# Antibody mutations against a bacterial GIY-YIG domain protein

Target, a bacterial GIY-YIG domain-containing protein: MEIKAYMYVLECSDGSLYTGYTTDVKKRVDTHNAGKGAKYTRARLPVTLLYQEEFPDKPSAMSAETLFKRKTRQQKLEYIADKKK

Starting antibody Fv: VH: DVQLQESGPSLVKPSQTLSLTCSVTGDSVASHAWSWIRKFPGNRLEYMGYVLSNGNTYYNPSLKSRISITRDTSKNQYYLDLNSVTTEDTATYYCANFFLDYWGQGTLVTVSA VL: DIVLTQSPATLSVTPGNSVSLSCRASQSVGDNLHWYQQKSHESPRLLIKYASLRLSGIPSRFSGSGSGTDFTLSINSVETEDFGMYFCQQRASKLQTFGGGTKLEIK

Computed backbone of the complex, before any changes:
């Protein structure tokens, strides 16, 4: 079974970053912008996708999400920049 | 694949209302927030305002009594109306998303008698 | 309003040389400062978000630095396709504002 999973990062209207995981990034972003996502993003609409990374399964994406959330803002931005090279 | 395209008149007379349309393809106008920006002769850029996915708007205070941004989600379009124009409103007008990473091609509007 | 002052207004450079463009904010914007390129008859093109995050597809010769009030866009080894206008933009306040621009021109 090939169910791809993603860690994703949103930039919010105030410039803050939100991290999550999903199997469908486009749908999840639309859910956030509809005000049906996380409490954090509902207070900071609109949001847009800043970064996504594909993983082979949900546990891998969830682990990546957890590790990414522990980064400081500068570390998050540097991580994204390094992955885009 | 989000694409934005401005349309409307290229010439407007002083005291009239400047009305522009932004047609959006590749995403839903209802699902996101959208902006209008203009660039004056001499390369000065001015942020004009936005409309959010819930329909709420924000307008640059310098334009607040003259500007209106609206949407027609069934046509996947959003609009700029700028009332009581003067020659100082001559500019290239751009539609863009809220985060300003997708821009239309721009349309020059000249205000002249 | 947060005023962004760009300097110099015009920067003449021979291709292959490196340049730095300055953007100074009238009050702190944190890192919420973004850089655009606009060539003649084109729409602005976003190069760098949040002072230093270069977007996908932007050549590595472009880099950004700074925080607070002082920001720099650097172009290492300028190429002929790089000539045009460069704008900084802030989104720290509800009213987004742009700098007055720097024109990068040949020689």
């Amino acid at each position: 079974m090939e169910i791809k999973a993603y860690m994703y990062v949103l930039e919010c209207s105030d410039g803050s970053l939100y991290t999550g995981y999903t199997t469908d990034v486009k749908k999840r972003v639309d859910t956030h912008n509809a005000g049906k996502g996380a409490k954090y993003t509902r207070a900071r609409l609109p949001v847009t996708l800043l970064y996504q990374e594909e993983f082979p399964d949900k546990p891998s994406a969830m682990s990546a999400e957890t590790l990414f959330k522990r980064k400081t803002r500068q570390q998050k931005l540097e991580y994204i920049a390094d992955k885009k090279k | 694949d989000v694409q934005l395209q401005e349309s409307g008149p290229s010439l407007v007379k002083p005291s009239q209302t400047l009305s522009l349309t932004c047609s959006v393809t590749g995403d839903s106008v209802a699902s996101h927030a959208w902006s209008w920006i203009r660039k004056f002769p001499g390369n000065r850029l001015e942020y004009m305002g936005y409309v959010l996915s819930n329909g709420n708007t924000y307008y640059n205070p310098s334009l607040k009594s003259r500007i209106s941004i609206t949407r027609d989600t069934s046509k996947n379009q959003y609009y700029l109306d700028l009332n009581s124009v003067t020659t100082e409103d001559t500019a290239t007008y751009y539609c863009a998303n809220f985060f300003l990473d997708y821009w239309g091609q721009g349309t020059l509007v000249t205000v002249s008698a | 309003d947060i005023v962004l002052t760009q300097s110099p207004a015009t920067l003449s450079v021979t291709p292959g040389n490196s340049v730095s463009l300055s953007c100074r904010a009238s009050q702190s914007v944190g890192d919420n400062l973004h850089w655009y390129q606009q060539k003649s008859h084109e729409s602005p093109r976003l190069l760098i978000k949040y002072a230093s995050l270069r977007l996908s597809g932007i050549p590595s010769r472009f880099s950004g630095s700074g925080s607070g009030t002082d920001f720099t866009l650097s172009i290492n080894s300028v190429e002929t396709e790089d000539f045009g206008m460069y704008f900084c933009q802030q989104r720290a306040s509800k009213l987004q504002t742009f700098g007055g621009g720097t024109k990068l021109e040949i020689k």

Numbering runs sequentially along each chain. Antibody residues are marked HC (heavy chain) or LC (light chain); unmarked residues are the target's. All structures and binding changes here are computed, and none is confirmed by measurement.

The site centers on two strand-and-loop segments, Glu11 to Gly15 and Leu45 to Leu50. The heavy chain covers Pro46 and reaches helical Asn33. The light chain surrounds Glu11 with LC Lys49, LC Tyr50 and LC Arg91, and extends to the helical stretch from Arg73 to Ala81.

## 1. HC F99I/LC Y50L

HC Phe99, in CDR-H3, rests against Glu11, Cys12, Pro46, Val47 and Thr48. LC Tyr50, in CDR-L2, hydrogen-bonds to Glu11 and contacts Gly15. Predicted affinity decreases sharply, and no reliable complex emerges. Removing both rings may take away too much contact surface.

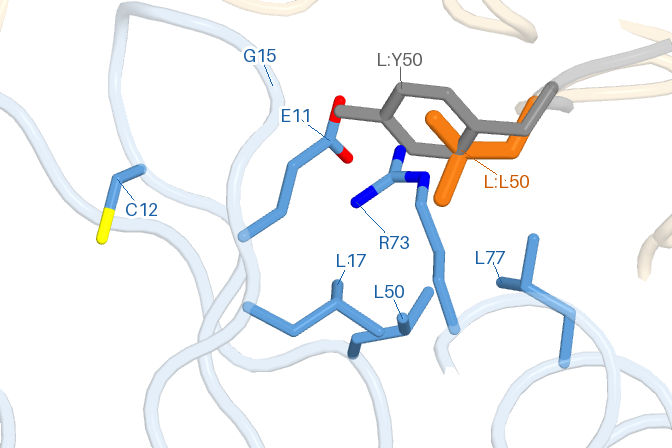
LC Y50L near Glu11, Gly15 and Leu77, with the old side chain gray, the new one orange and target residues blue. These views use one predicted model apiece and draw its polar contacts as dashes; some don't hold up in repeat predictions, and the text doesn't count them.

## 2. HC F99L/LC Y50L

The same two rings flanking Glu11 now both become leucine. The result is a large predicted loss, again without a trustworthy pose. With LC Y50L present, neither branched side chain appears able to stand in for HC Phe99.

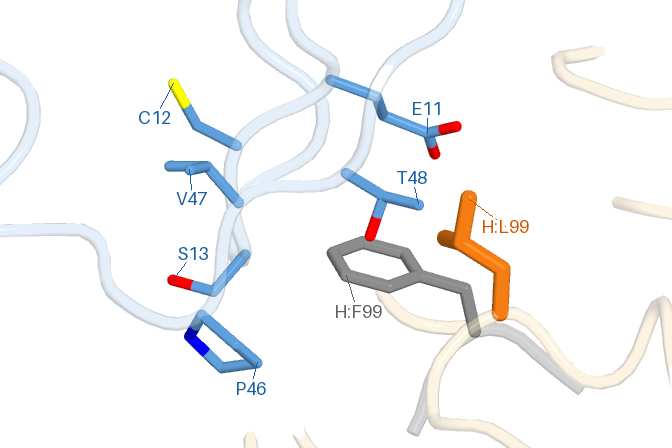
HC F99L beside Glu11, Cys12, Pro46 and Thr48.

## 3. HC S31R/S53E

HC Ser31, in CDR-H1, only grazes Asn33, while HC Ser53, in CDR-H2, hydrogen-bonds to its backbone. The variant comes out ahead in the prediction and becomes the current lead.

HC Arg31 forms a salt bridge with Asp30 and lies against Lys26, despite their like charges. HC Glu53 contacts and hydrogen-bonds to Asn33, and LC Arg91 gains a bond to the Ser13 backbone. Longer side chains probably engage this helix better, though their contributions cannot be separated.

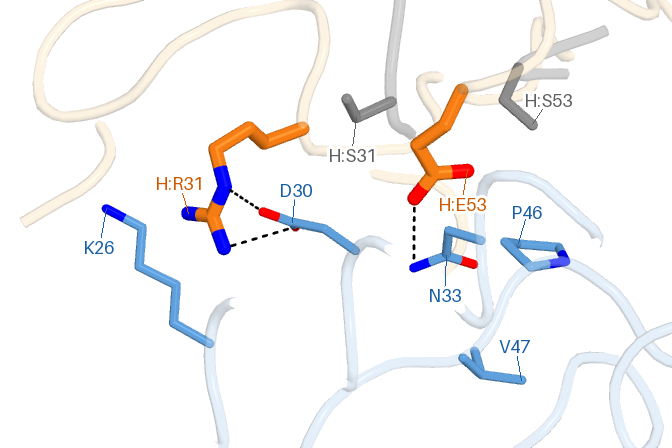
HC S31R/S53E with Lys26, Asp30 and Asn33.

## 4. HC R31H/LC D31N

HC Arg31 pairs with Asp30, and LC Asp31, in CDR-L1, pairs with Arg73. The variant is computed to be strongly unfavorable. HC His31 hardly reaches the helix, LC Asn31 offers Arg73 only a hydrogen bond, and LC Arg91 releases Ser13. Losing two salt bridges together is the likely cause.

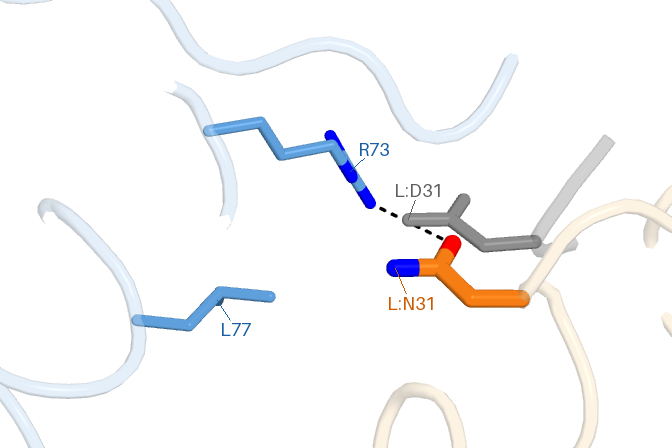
LC D31N next to Arg73 and Leu77.

## 5. HC F98Y

HC Phe98, in CDR-H3, lies against Ser13 and Pro46. Adding a hydroxyl decreases predicted affinity. HC Tyr98 keeps both contacts and hydrogen-bonds to the Ser13 backbone, while LC Arg91 loses its bond there. The hydroxyl may pay for leaving water while merely replacing an existing interaction.

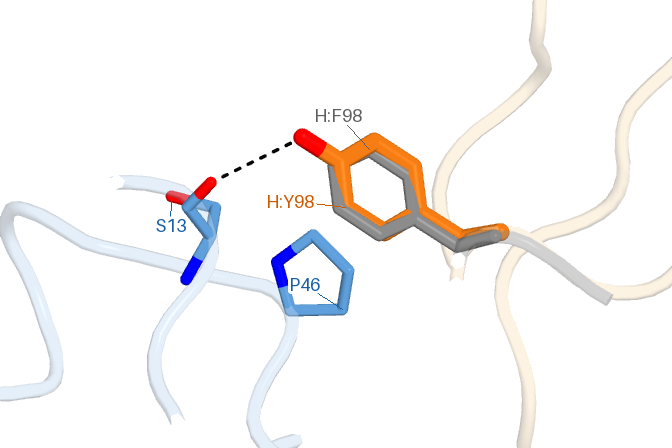
HC F98Y with Ser13 and Pro46.

## 6. LC L53K/R91K

LC Leu53, in CDR-L2, touches Ala81. LC Arg91, in CDR-L3, forms a salt bridge with Glu11 and bonds to the Ser13 backbone. This pair falls far behind in the prediction, with no dependable pose. Lysine may suit the nonpolar patch poorly, or fail to reproduce arginine's branched hydrogen bonding.

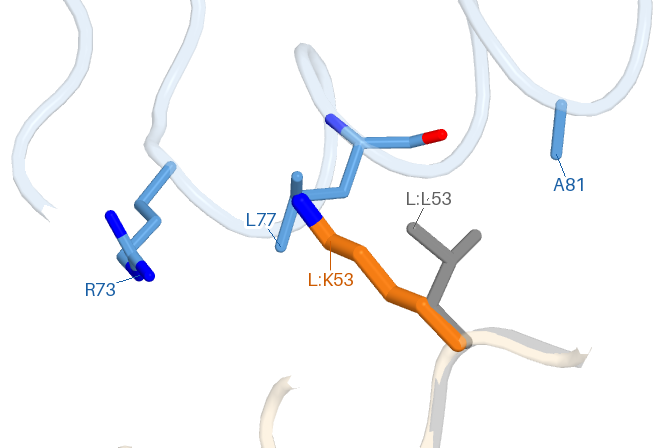
LC L53K, overlaid on the earlier design's pose, near Arg73, Leu77 and Ala81.

## 7. HC E53Y/LC L53M

HC Glu53 hydrogen-bonds to Asn33, and LC Leu53 sits against Ala81. Replacing both gives a predicted loss. HC Tyr53 shifts to Ala34 and Leu45, LC Met53 shifts to the target's Leu50, and HC Arg31 leaves Lys26. LC Arg54 also approaches the like-charged Lys85. The new packing apparently does not repay these changes.

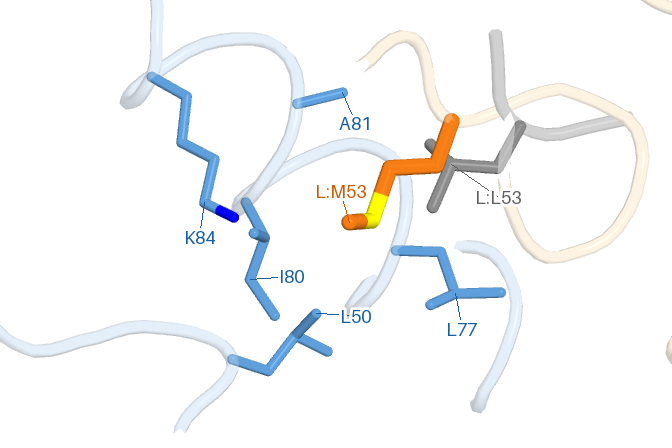
LC L53M among the target's Leu50, Leu77, Ile80 and Ala81.

## 8. LC N32I/Y50F

LC Asn32, in CDR-L1, hydrogen-bonds to the Asp14 backbone, and LC Tyr50 to Glu11. Predicted affinity increases, making this variant the current lead.

LC Phe50 retains Glu11 and Gly15 and adds the target's Leu50 and Leu77, while LC Ile32 makes only glancing contact. LC Leu53 regains Ile80, though HC Arg31, HC Leu52 and HC Glu53 each lose some packing. Nonpolar contact with the leucines plausibly outweighs the lost hydrogen bonds, but neither mutation is tested alone.

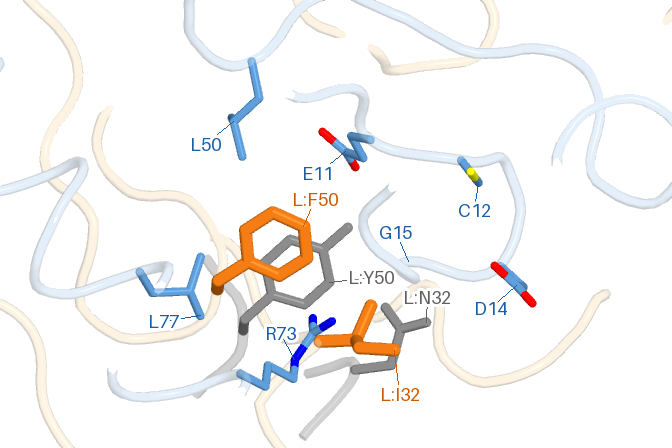
LC N32I/Y50F with Glu11, Asp14, Gly15 and the target's Leu50 and Leu77.

## 9. HC F99L/LC R91S

HC Phe99 spans both central strands, and LC Arg91 pairs with Glu11. Predicted affinity decreases steeply. HC Leu99 retains only Glu11 and Thr48, and LC Ser91 is too short to do more than brush Ser13 and Asp14. Less packing and a missing salt bridge probably combine to weaken the center of the interface.

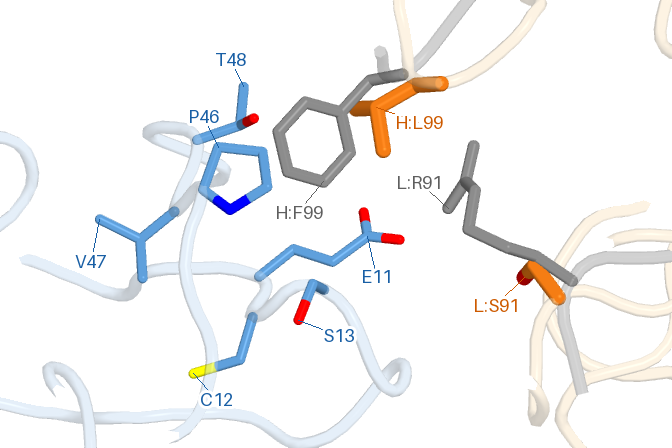
HC F99L/LC R91S around Glu11, Ser13, Pro46 and Thr48.

## 10. HC F99Y/LC F50Y

HC Phe99 covers the central strands, while LC Phe50 touches Glu11, Gly15 and the target's Leu50 and Leu77. Giving each a hydroxyl is computed to be unfavorable.

HC Tyr99 keeps its packing and hydrogen-bonds to the backbone at Glu11, Cys12, Ser13 and Pro46. LC Tyr50 bonds to Glu11 but leaves Gly15 and the target's Leu50. Burying polar groups may cost more than these bonds return.

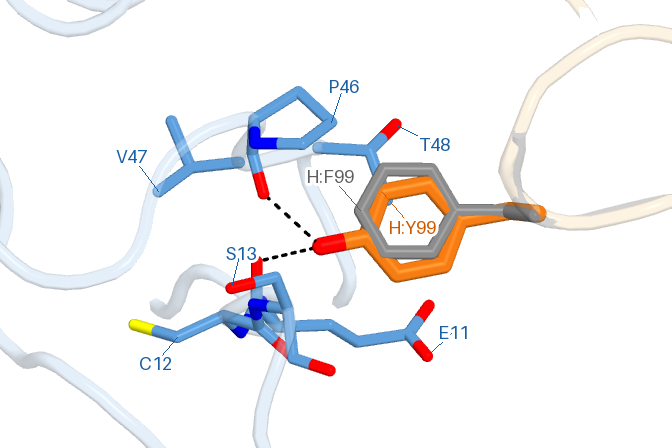
HC F99Y beside Glu11, Cys12, Ser13 and Pro46.

## 11. LC F50S

LC Phe50 reaches from Glu11 and Gly15 across to the target's two leucines. Serine brings a large predicted loss. It hydrogen-bonds to Arg73 but keeps only Leu77 of the former contacts, suggesting that this position depends on the ring's broad surface.

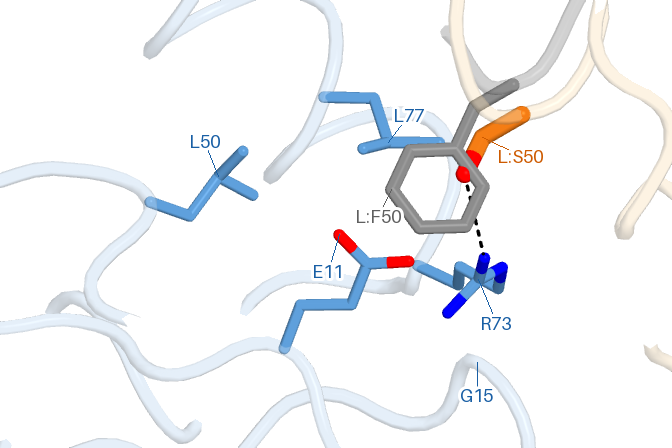
LC F50S with Glu11, Gly15, Arg73 and Leu77.

## 12. HC F99I/LC D31E

HC Phe99 lies across Cys12 and Pro46 through Thr48, and LC Asp31 forms a salt bridge with Arg73. The variant comes out far behind in the prediction and yields no credible pose. Glutamate preserves the charge, so the missing ring is a natural suspect, although the longer acid could also fit poorly.

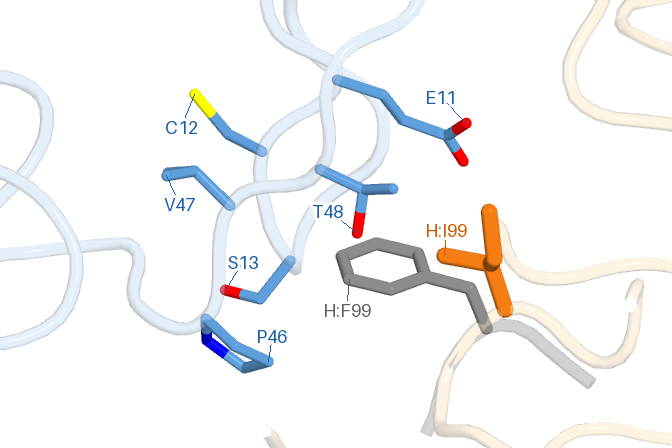
HC F99I near Glu11, Cys12, Val47 and Thr48.

## 13. HC F98P/LC I32L

HC Phe98 contacts Ser13 and Pro46, while LC Ile32 skims Asp14, Gly15 and Arg73. Predicted affinity decreases. HC Pro98 keeps only Pro46, and LC Leu32 settles on Gly15 as LC Phe50 leaves it. HC Glu53 gains contacts with Asn33 and Ala34. Proline's smaller surface and constrained backbone may account for the loss.

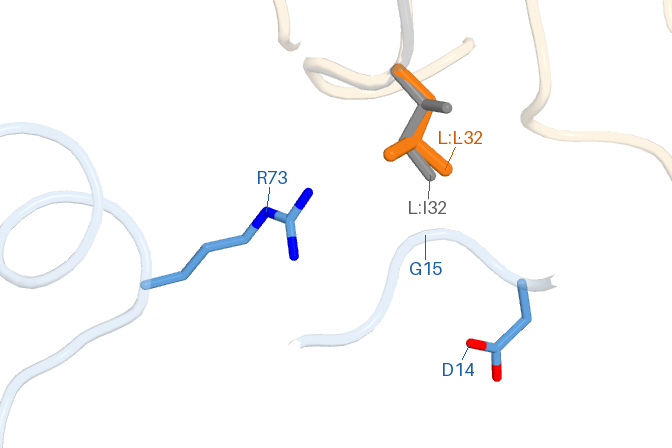
LC I32L with Asp14, Gly15 and Arg73.

## 14. HC E53V

In the current lead, HC Glu53 now makes only marginal contact with Asn33, Leu45 and Pro46. Valine is computed to be favorable, and this variant takes over as the current lead.

HC Val53 packs against Asn33. HC Arg31 returns to Lys26, HC Leu52 returns to Pro46, and LC Ile32 meets Gly15. A compact, neutral side chain probably fits this edge better than an acid with no charged partner.

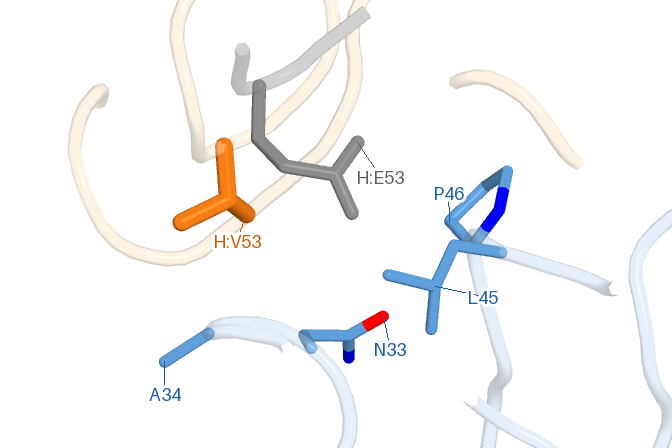
HC E53V among Asn33, Ala34, Leu45 and Pro46.

## 15. HC F99I

HC Phe99 still touches Glu11, Cys12, Pro46, Val47 and Thr48. Changed on its own, it gives a predicted loss. HC Ile99 reaches only Thr48, and LC Arg91 loses backbone bonds to Cys12 and Ser13. The flat ring seems to bridge the strands in a way isoleucine cannot. The larger losses in variants 1 and 12 may also reflect their second mutations or different backgrounds.

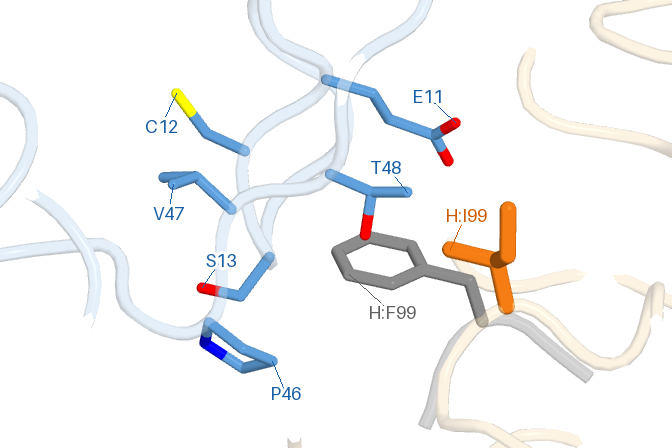
HC F99I with Glu11, Cys12, Pro46, Val47 and Thr48.

## 16. LC I32R

LC Ile32 rests against Gly15. Predicted affinity is essentially unchanged, so the current lead stays. LC Arg32 keeps Gly15 and hydrogen-bonds to the Asp14 backbone, but sits near the positive Arg73, while LC Arg91 loses its backbone bonds. These effects may roughly cancel.

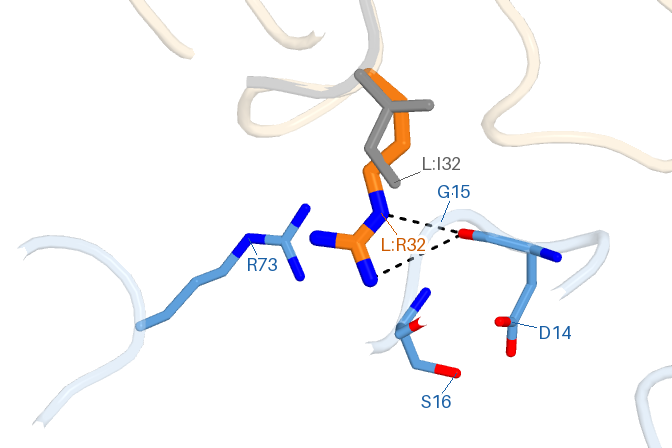
LC I32R beside Asp14, Gly15 and Arg73.

## 17. HC L52F/F98R

HC Leu52, in CDR-H2, and HC Phe98 both contact Pro46, and the latter also touches Ser13. The variant comes out behind in the prediction.

HC Phe52 spreads over Asn33, Leu45 and Pro46, but HC Arg98 scarcely engages the target. HC Val53 leaves Asn33, and HC Arg31 leaves Lys26. Losing the ring at HC 98 may be responsible, as may crowding by the new one.

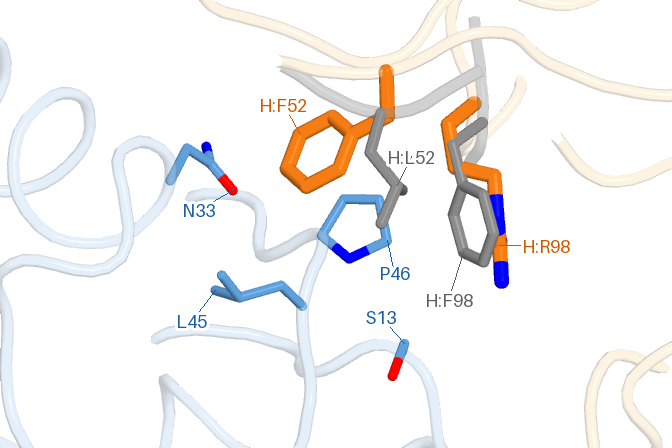
HC L52F/F98R around Ser13, Asn33, Leu45 and Pro46.

## The final design and what the target wants

Variant 14 is the best overall, carrying HC S31R/S53V and LC N32I/Y50F. Its modelled interface is confident, and its predicted gain over the start is large.

Final sequence: VH: DVQLQESGPSLVKPSQTLSLTCSVTGDSVARHAWSWIRKFPGNRLEYMGYVLVNGNTYYNPSLKSRISITRDTSKNQYYLDLNSVTTEDTATYYCANFFLDYWGQGTLVTVSA VL: DIVLTQSPATLSVTPGNSVSLSCRASQSVGDILHWYQQKSHESPRLLIKFASLRLSGIPSRFSGSGSGTDFTLSINSVETEDFGMYFCQQRASKLQTFGGGTKLEIK

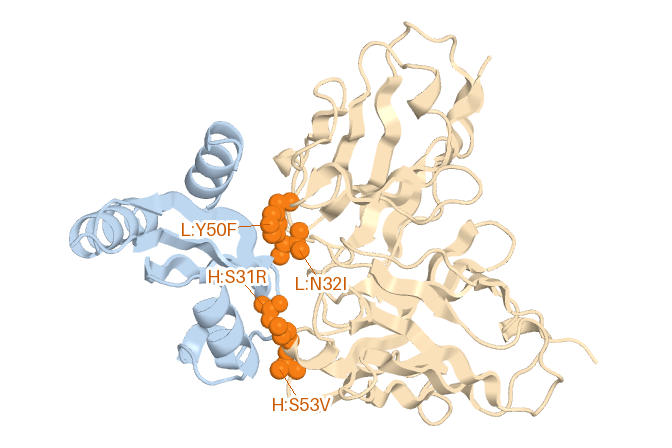
The final complex, with the target pale blue, the antibody pale orange and side chains that differ from the start as orange spheres.

The predictions favor a core of three phenylalanines: HC Phe99 across the central strands, HC Phe98 on Ser13 and Pro46, and LC Phe50 between Glu11 and the target's Leu50 and Leu77. Single mutations support each of these choices.

Around that core, they favor complementary charges: HC Arg31 for Asp30, LC Asp31 for Arg73, and LC Arg91 for Glu11, which LC Lys49 also engages. This evidence is less direct, since it comes from paired mutations and LC Lys49 is never varied.

At the edges, the favored design uses aliphatic side chains, with HC Val53 on Asn33, HC Leu52 on Pro46 and LC Leu53 on Ala81. LC 32 is more permissive, accepting isoleucine or arginine about equally.

The predictions argue against shrinking the core rings, removing salt bridges, or adding hydroxyls to those rings merely to gain hydrogen bonds.